Designing a minibinder for a barstar family protein

The target is a barstar family protein from Streptosporangiaceae, possibly one domain of a larger chain. Its binding site is a largely helical surface of hydrophobic and charged side chains, bordered by a strand and loops.

Target sequence: MSVEWVDVEELIAGLPSPPYLVPKRTTAGMVAALAKAGFVLCELDGRLISSQEDLLEEVGKALEFPDYYGRNWDAFNDCVRDLPEWGKPKVAVVWHDSDLLLRRNVHDFVRSVTLMHRIAESASAIPFESGDPHLQLEIFYSGEWEAGDSRP

Starting binder, 67 residues: MRSIKLFAMIAIFRFDRRFGISDEEFEKLFEGIEKLLEKNKDNPEKFREELVELLDKRAEEARKKRR

In silico complex, binder last:
């Protein structure tokens, strides 16, 4: 059984290429469109995130990861791959005020963006095999971004 | 282009998508980037040029290892 894949770049007008840096003014409309398309929303409050460790803590709480979640990137990878088994085959992470981490801790912001994308892309590419469900996991970075900030 | 920190994030993100970066490689790369940021804190264009050069060198090394 496969998830009914949603092309988020078609769904959300003006969405750039990854990483999806989204201006604050358009974020509410995006969240509404994602919810209507069937995504479970994982909305993170960037004001609470001053490190990659804070990010890992907040995402685990928002997605209700189990108590064995070790709050490290390997544990994050393992838990996201189980999301379909927990009834969450389509998940959108919306990290509000994510530009705050870029300013507070550029090292952790860069690491978090690269790892979340790699993990989400890898987990979403798992072929249906041995009855394992498919996952669509998308990551959006809302904040004080301007048009063209993510241009190649 | 907004800031050199954001430029660096985008450049590293694109590199990682093409070649992958281990945890150890990331830390070494980021140490180099911090040096470039300090060296060029008053010259964002020079920072961008030198970061591209650094990543291009790493890309050439990655291609050699795959052969």
């Amino acid at each position: 059984m496969s998830v009914e894949w949603v092309d988020v770049e078609e769904l959300i007008a003006g969405l750039p290429s990854p990483p999806y840096l989204v201006p604050k003014r358009t974020t509410a409309g995006m969240v509404a469109a994602l919810a209507k398309a069937g995504f479970v929303l994982c909305e993170l409050d960037g004001r609470l995130i001053s490190s990659q460790e804070d990010l890992l803590e907040e995402v685990g709480k928002a997605l209700e990861f189990p108590d064995y979640y070790g709050r490290n990137w390997d544990a994050f990878n393992d838990c996201v791959r189980d999301l379909p088994e927990w009834g969450k085959p389509k998940v959108a992470v919306v990290w509000h005020d994510s530009d705050l981490l870029l300013r507070r801790n550029v090292h952790d912001f860069v690491r978090s963006v690269t790892l979340m994308h790699r993990i989400a892309e890898s987990a979403s590419a798992i072929p249906f095999e041995s009855g394992d469900p498919h996952l669509q996991l998308e990551i959006f970075y809302s904040g004080e971004w301007e048009a063209g900030d993510s241009r190649p | 282009m907004r800031s050199i920190k954001l430029f660096a994030m985008i450049a590293i993100f694109r590199f990682d998508r093409r070649f992958g970066i281990s945890d150890e490689e990331f830390e070494k790369l980021f140490e180099g980037i911090e040096k470039l940021l300090e060296k060029n804190k008053d010259n964002p264009e020079k920072f961008r040029e030198e970061l591209v050069e650094l990543l291009d060198k790493r890309a050439e090394e990655a291609r050699k290892k795959r052969r």

All structures and binding outcomes here are computed by a model rather than measured. Each variant alters the parent, the best design so far. Target residues are labelled as such; all others belong to the binder.

1. Q: What do L6F and F26M do? L6, in helix 1, touches target L102, W145 and D149; F26, in helix 2, lies against target H107, V110 and R111.

A: They are predicted to impair binding greatly, so the parent stays. F6 trades target D149 for L21, while M26 keeps only target R111. Losing the ring's broad packing may be the cost, though neither change is tested alone.

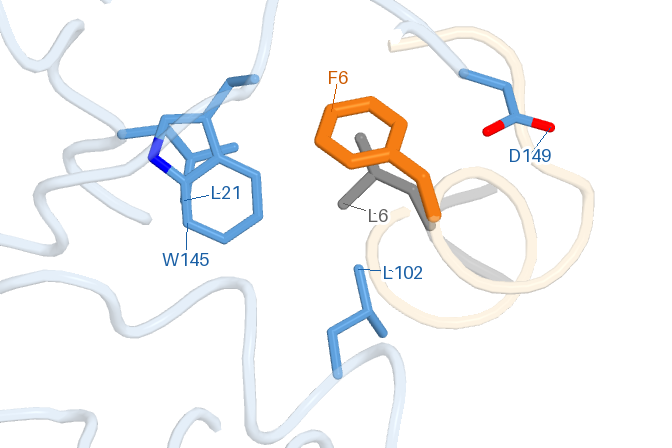
L6F near target L21, L102, W145 and D149, with the old side chain gray, the new one orange and target residues blue. In every panel, a dashed line is a polar contact in that particular model; the discussion ignores those that don't recur across predictions.

2. Q: How do the loop changes G20K and I21M fare? G20 has no stable contact, and the I21 backbone hydrogen-bonds to target R118.

A: The variant ranks higher and becomes the parent. M21 keeps that bond, K20 grazes target R118, and R2 gains hydrogen bonds to the backbone of target D149 and R151. The local contacts do not explain the gain.

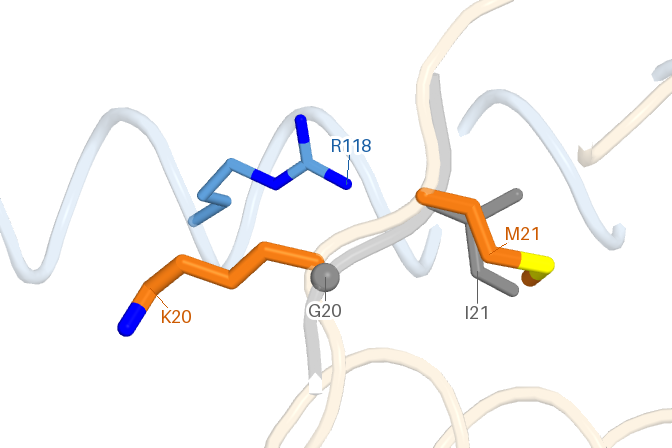
G20K and I21M beside target R118.

3. Q: What follows from K5E and I10L in helix 1? K5 touches target L102 and V106 and hydrogen-bonds to the target R103 backbone; I10 meets target P19 and S150.

A: Predicted affinity is about unchanged, and the parent stays. Both new residues keep the packing partners, although the bond to target R103 and some neighboring contacts disappear. A positive charge at position 5 seems dispensable.

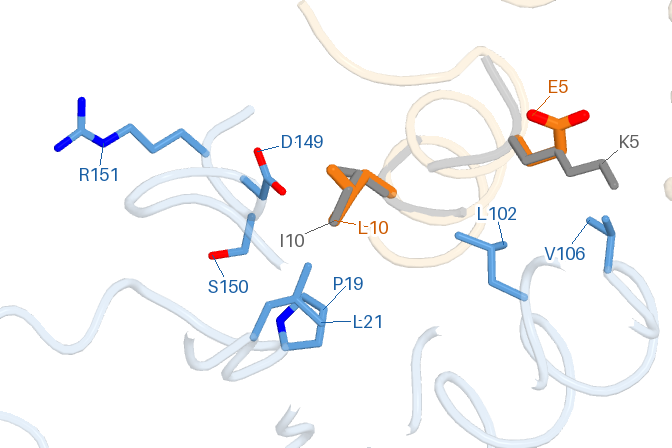
K5E and I10L with target P19, L102, V106 and S150.

4. Q: What about M9L and I12R in helix 1? M9 sits among target P19, L21, F109, V110 and V113, and I12 touches target V110.

A: The predicted loss is large, and both changes are dropped. The model cannot place this binder reliably, so its contacts are unknown. A charged arginine may suit the hydrophobic surface poorly, but M9L could also contribute.

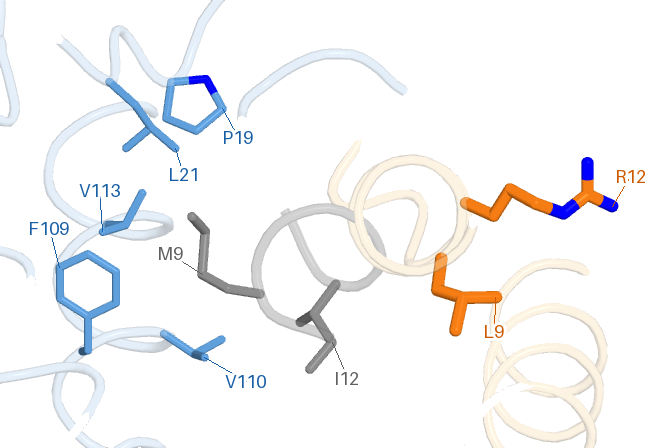
M9L and I12R, laid onto the parent's pose, with target P19, L21, F109, V110 and V113.

5. Q: How does L6I with D23L compare? L6 touches target L21, L102, W145 and D149; D23, in helix 2, forms a salt bridge with target R111.

A: This variant ranks lower and is set aside. I6 loses target L21, and L23 rests against target R111 without pairing with its charge. Altered packing or the loss of a polar partner for the arginine could be responsible.

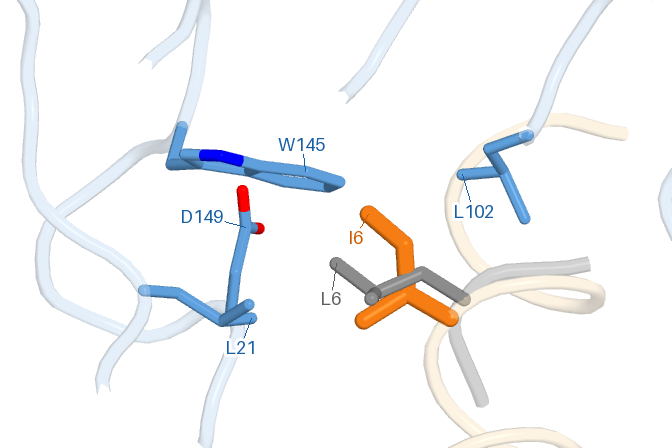
L6I among target L21, L102, W145 and D149.

6. Q: What happens with R2A and F26M? R2, in helix 1, hydrogen-bonds to the backbone of target D149 and R151; F26 covers target H107, V110 and R111.

A: Predicted affinity decreases sharply, so the parent stays. A2 loses those bonds and only brushes target L102 and R103. M26 touches target R111 and T114 but again leaves H107 and V110, suggesting that a flexible chain replaces the flat ring poorly.

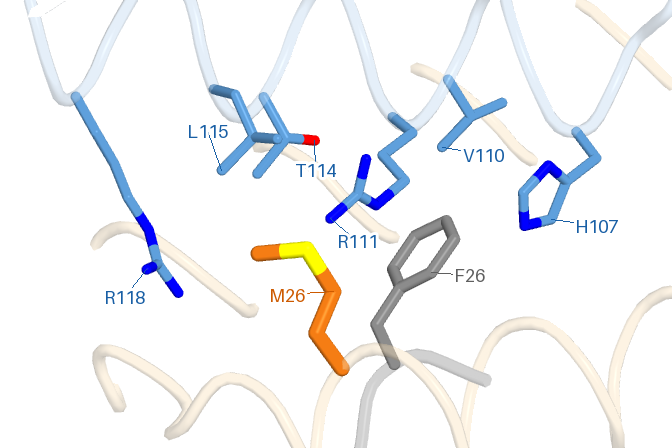
F26M with target H107, V110, R111 and T114.

7. Q: What is the effect of R14I and D23S? R14, in helix 1, hydrogen-bonds to target S17 and the backbone of target P18 and S150; D23 pairs with target R111.

A: The pair is predicted to be harmless but is not carried forward. I14 contacts target P152, and S23 hydrogen-bonds to target R111. A neutral polar group may be able to stand in for the salt bridge.

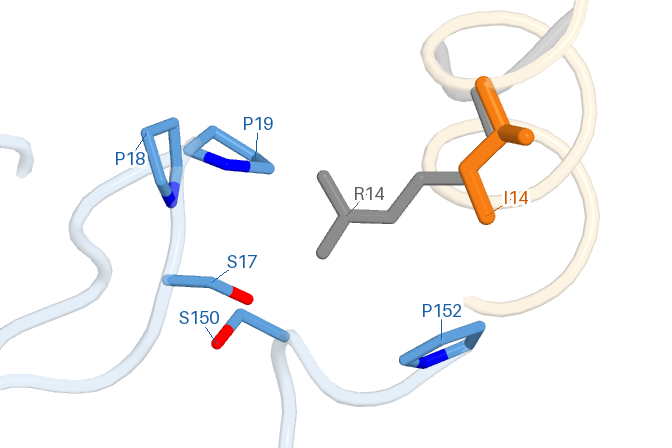
R14I near target S17, P18, S150 and P152.

8. Q: Where do M9L and D16W rank? M9 contacts target P19, L21, F109, V110 and V113; D16, in helix 1, touches target T114 and forms a salt bridge with target R118.

A: They rank far lower than the parent, which stays. L9 no longer reaches target P19 or L21, and W16 leans on target R118 with no salt bridge. Both the reduced packing and the lost charge pairing may matter.

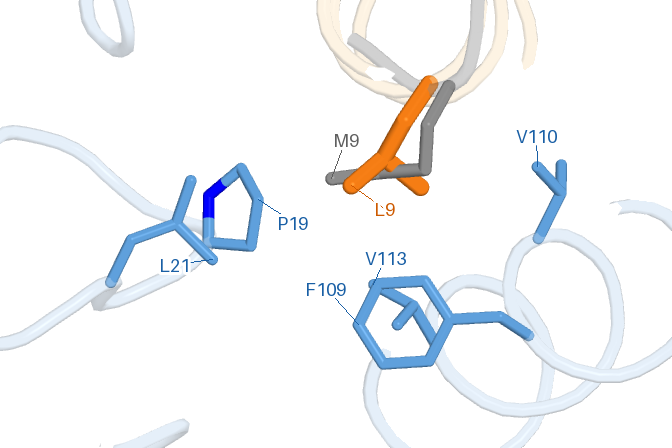
M9L among target P19, L21, F109, V110 and V113.

9. Q: What if D23S accompanies F26M? D23 pairs with target R111, and F26 lies on target H107, V110 and R111.

A: A large predicted loss follows, and neither is kept. S23 makes no lasting contact, while M26 again shifts to target R111 and T114. Because D23S is tolerated in variant 7, F26M is the likelier cause.

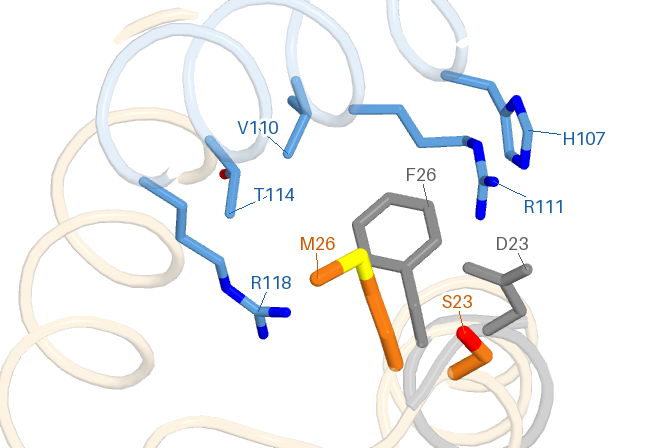
D23S and F26M with target H107, V110, R111 and T114.

10. Q: How do I10Y and I12V fare? I10 touches target P19 and S150, and I12 touches target V110.

A: Together they are predicted to improve binding, giving a new parent. Y10 lies against target P19 and L21, while V12 keeps target V110. The ring may cover this hydrophobic patch better, though its effect is not isolated. R2 and R14 lose hydrogen bonds to the backbone of target residues 149 to 151, so those bonds appear optional.

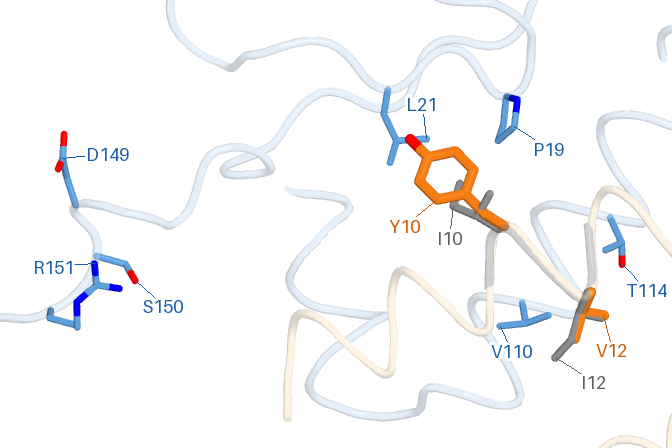
I10Y and I12V with target P19, L21, V110 and S150.

11. Q: What do D16Q and F26S do? D16 touches target T114 and pairs with target R118; F26 contacts target H107, V110 and R111.

A: They are predicted to be very harmful and are discarded. Q16 keeps target T114 but loses the salt bridge, S26 has no stable contact, and the M21 backbone bond to target R118 disappears. Removing a charge pair and a large hydrophobic surface probably loosens both helices' hold.

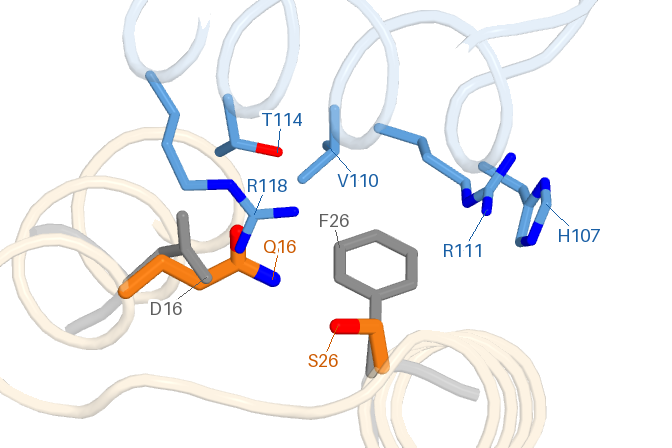
D16Q and F26S with target H107, V110, R111, T114 and R118.

12. Q: What comes of K5M and D16M? K5 lies along target L102 and V106, while D16 meets target T114 and R118.

A: Predicted affinity decreases greatly, and the parent stays. M5 keeps only target V106, and M16 only target T114. Since position 5 tolerates charge reversal in variant 3, the missing salt bridge is the more plausible cause.

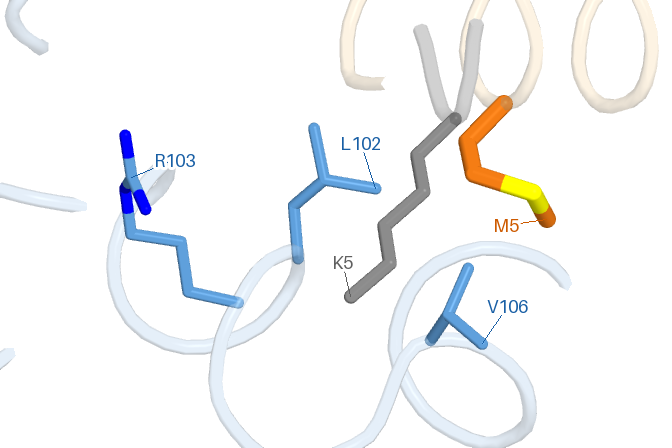
K5M beside target L102, R103 and V106.

13. Q: How do R2I and L6E compare? In this parent R2 only grazes target L102 and E144, while L6 touches target L21, L102 and W145.

A: The variant ranks about level and is not adopted. I2 makes only glancing contacts. E6 keeps target W145 and hydrogen-bonds to the target E146 backbone, which may offset the lost hydrophobic packing.

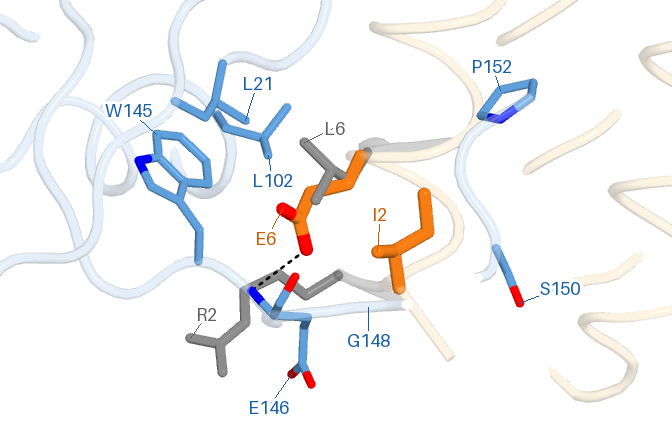
R2I and L6E with target L21, L102, W145 and E146.

14. Q: What happens with M9I and R17S? M9 touches target P19, L21, F109 and V110; R17, in helix 1, rests on target H117.

A: The changes are predicted to impair binding severely and are dropped. I9 contacts only target L102 and F109, S17 scarcely reaches target H117, and K5 and L6 lose packing too. Helix 1 may sit less snugly, through either change.

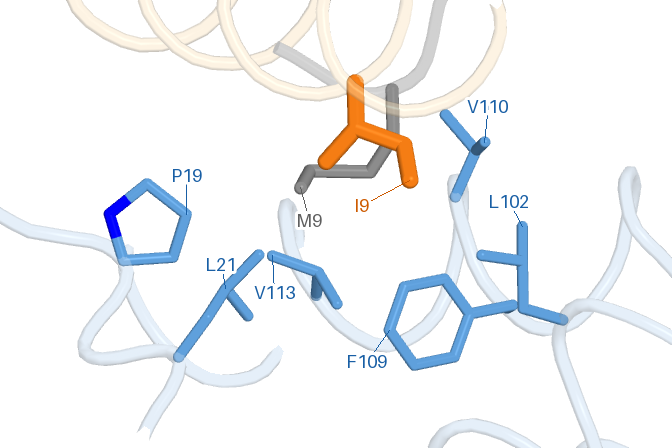
M9I among target P19, L21, L102, F109 and V110.

15. Q: What about L6E with F30M? L6 touches target L21, L102 and W145; F30, in helix 2, covers target V106, H107 and V110.

A: Predicted binding holds roughly steady, and the parent stays. E6 touches target L21 and W145, and M30 keeps the ring's partners. Position 30 seems able to do its job without being aromatic.

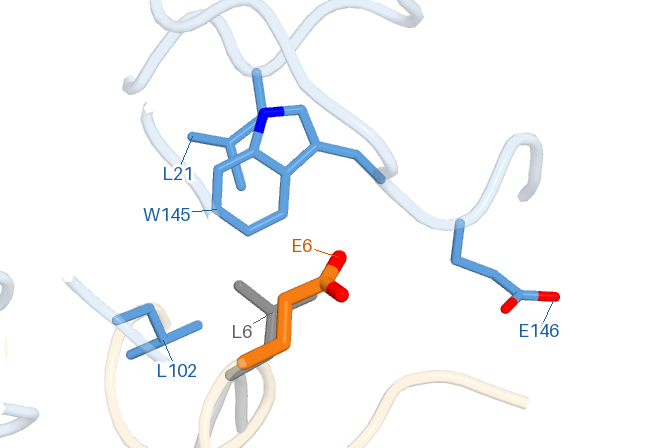
L6E near target L21, L102, W145 and E146.

16. Q: What is the effect of M1S and M9V? M1, at the chain's start, has no stable contact; M9 touches target P19, L21, F109 and V110.

A: The pair is predicted to be harmless but is not kept. S1 stays free, and V9 retains only target F109 and V110. Methionine's reach therefore seems unnecessary here, and the losses in variants 4, 8 and 14 may reflect side-chain shape or the accompanying changes.

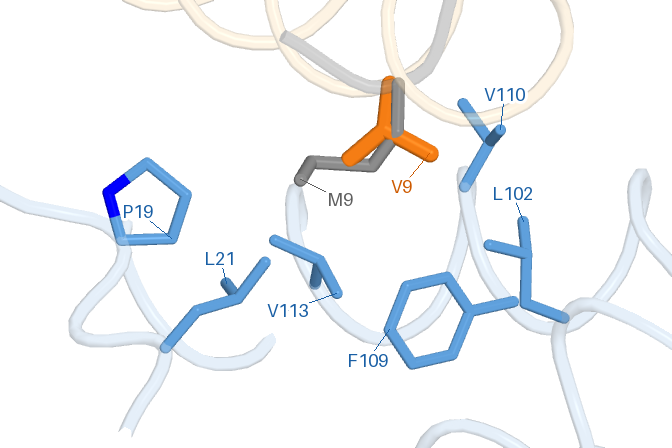
M9V among target P19, L21, F109 and V110.

The best design overall is variant 10, which carries I10Y, I12V, G20K and I21M. It ranks higher than the start, and its interface is predicted with confidence.

Final sequence: MRSIKLFAMYAVFRFDRRFKMSDEEFEKLFEGIEKLLEKNKDNPEKFREELVELLDKRAEEARKKRR

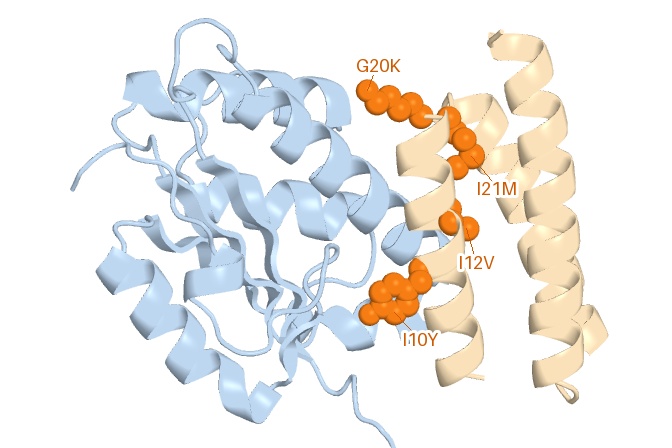
The final complex, with the target pale blue, the binder pale orange and side chains that differ from the start as orange spheres.

The predictions favor a binder with a hydrophobic center and polar partners for the target's arginines. On helix 2, they favor phenylalanine at 26 over target H107, V110 and R111, with phenylalanine or methionine at 30. On helix 1, they favor methionine or valine at 9 against target F109 and V110, and Y10 together with V12. F13 spans target P18, P19, V113, T114 and H117, but is never varied. Around this center, they favor aspartate at 16 for target R118, the K20 and M21 loop, and aspartate or perhaps serine at 23 for target R111. Positions 1, 2, 5, 6 and 14 each tolerate some change.

The predictions argue most consistently against replacing F26 or removing the charge at 16. Leucine or isoleucine at 9, arginine at 12, serine at 17 and leucine at 23 also call for caution. Every variant pairs two changes, so these preferences for single positions remain inferences.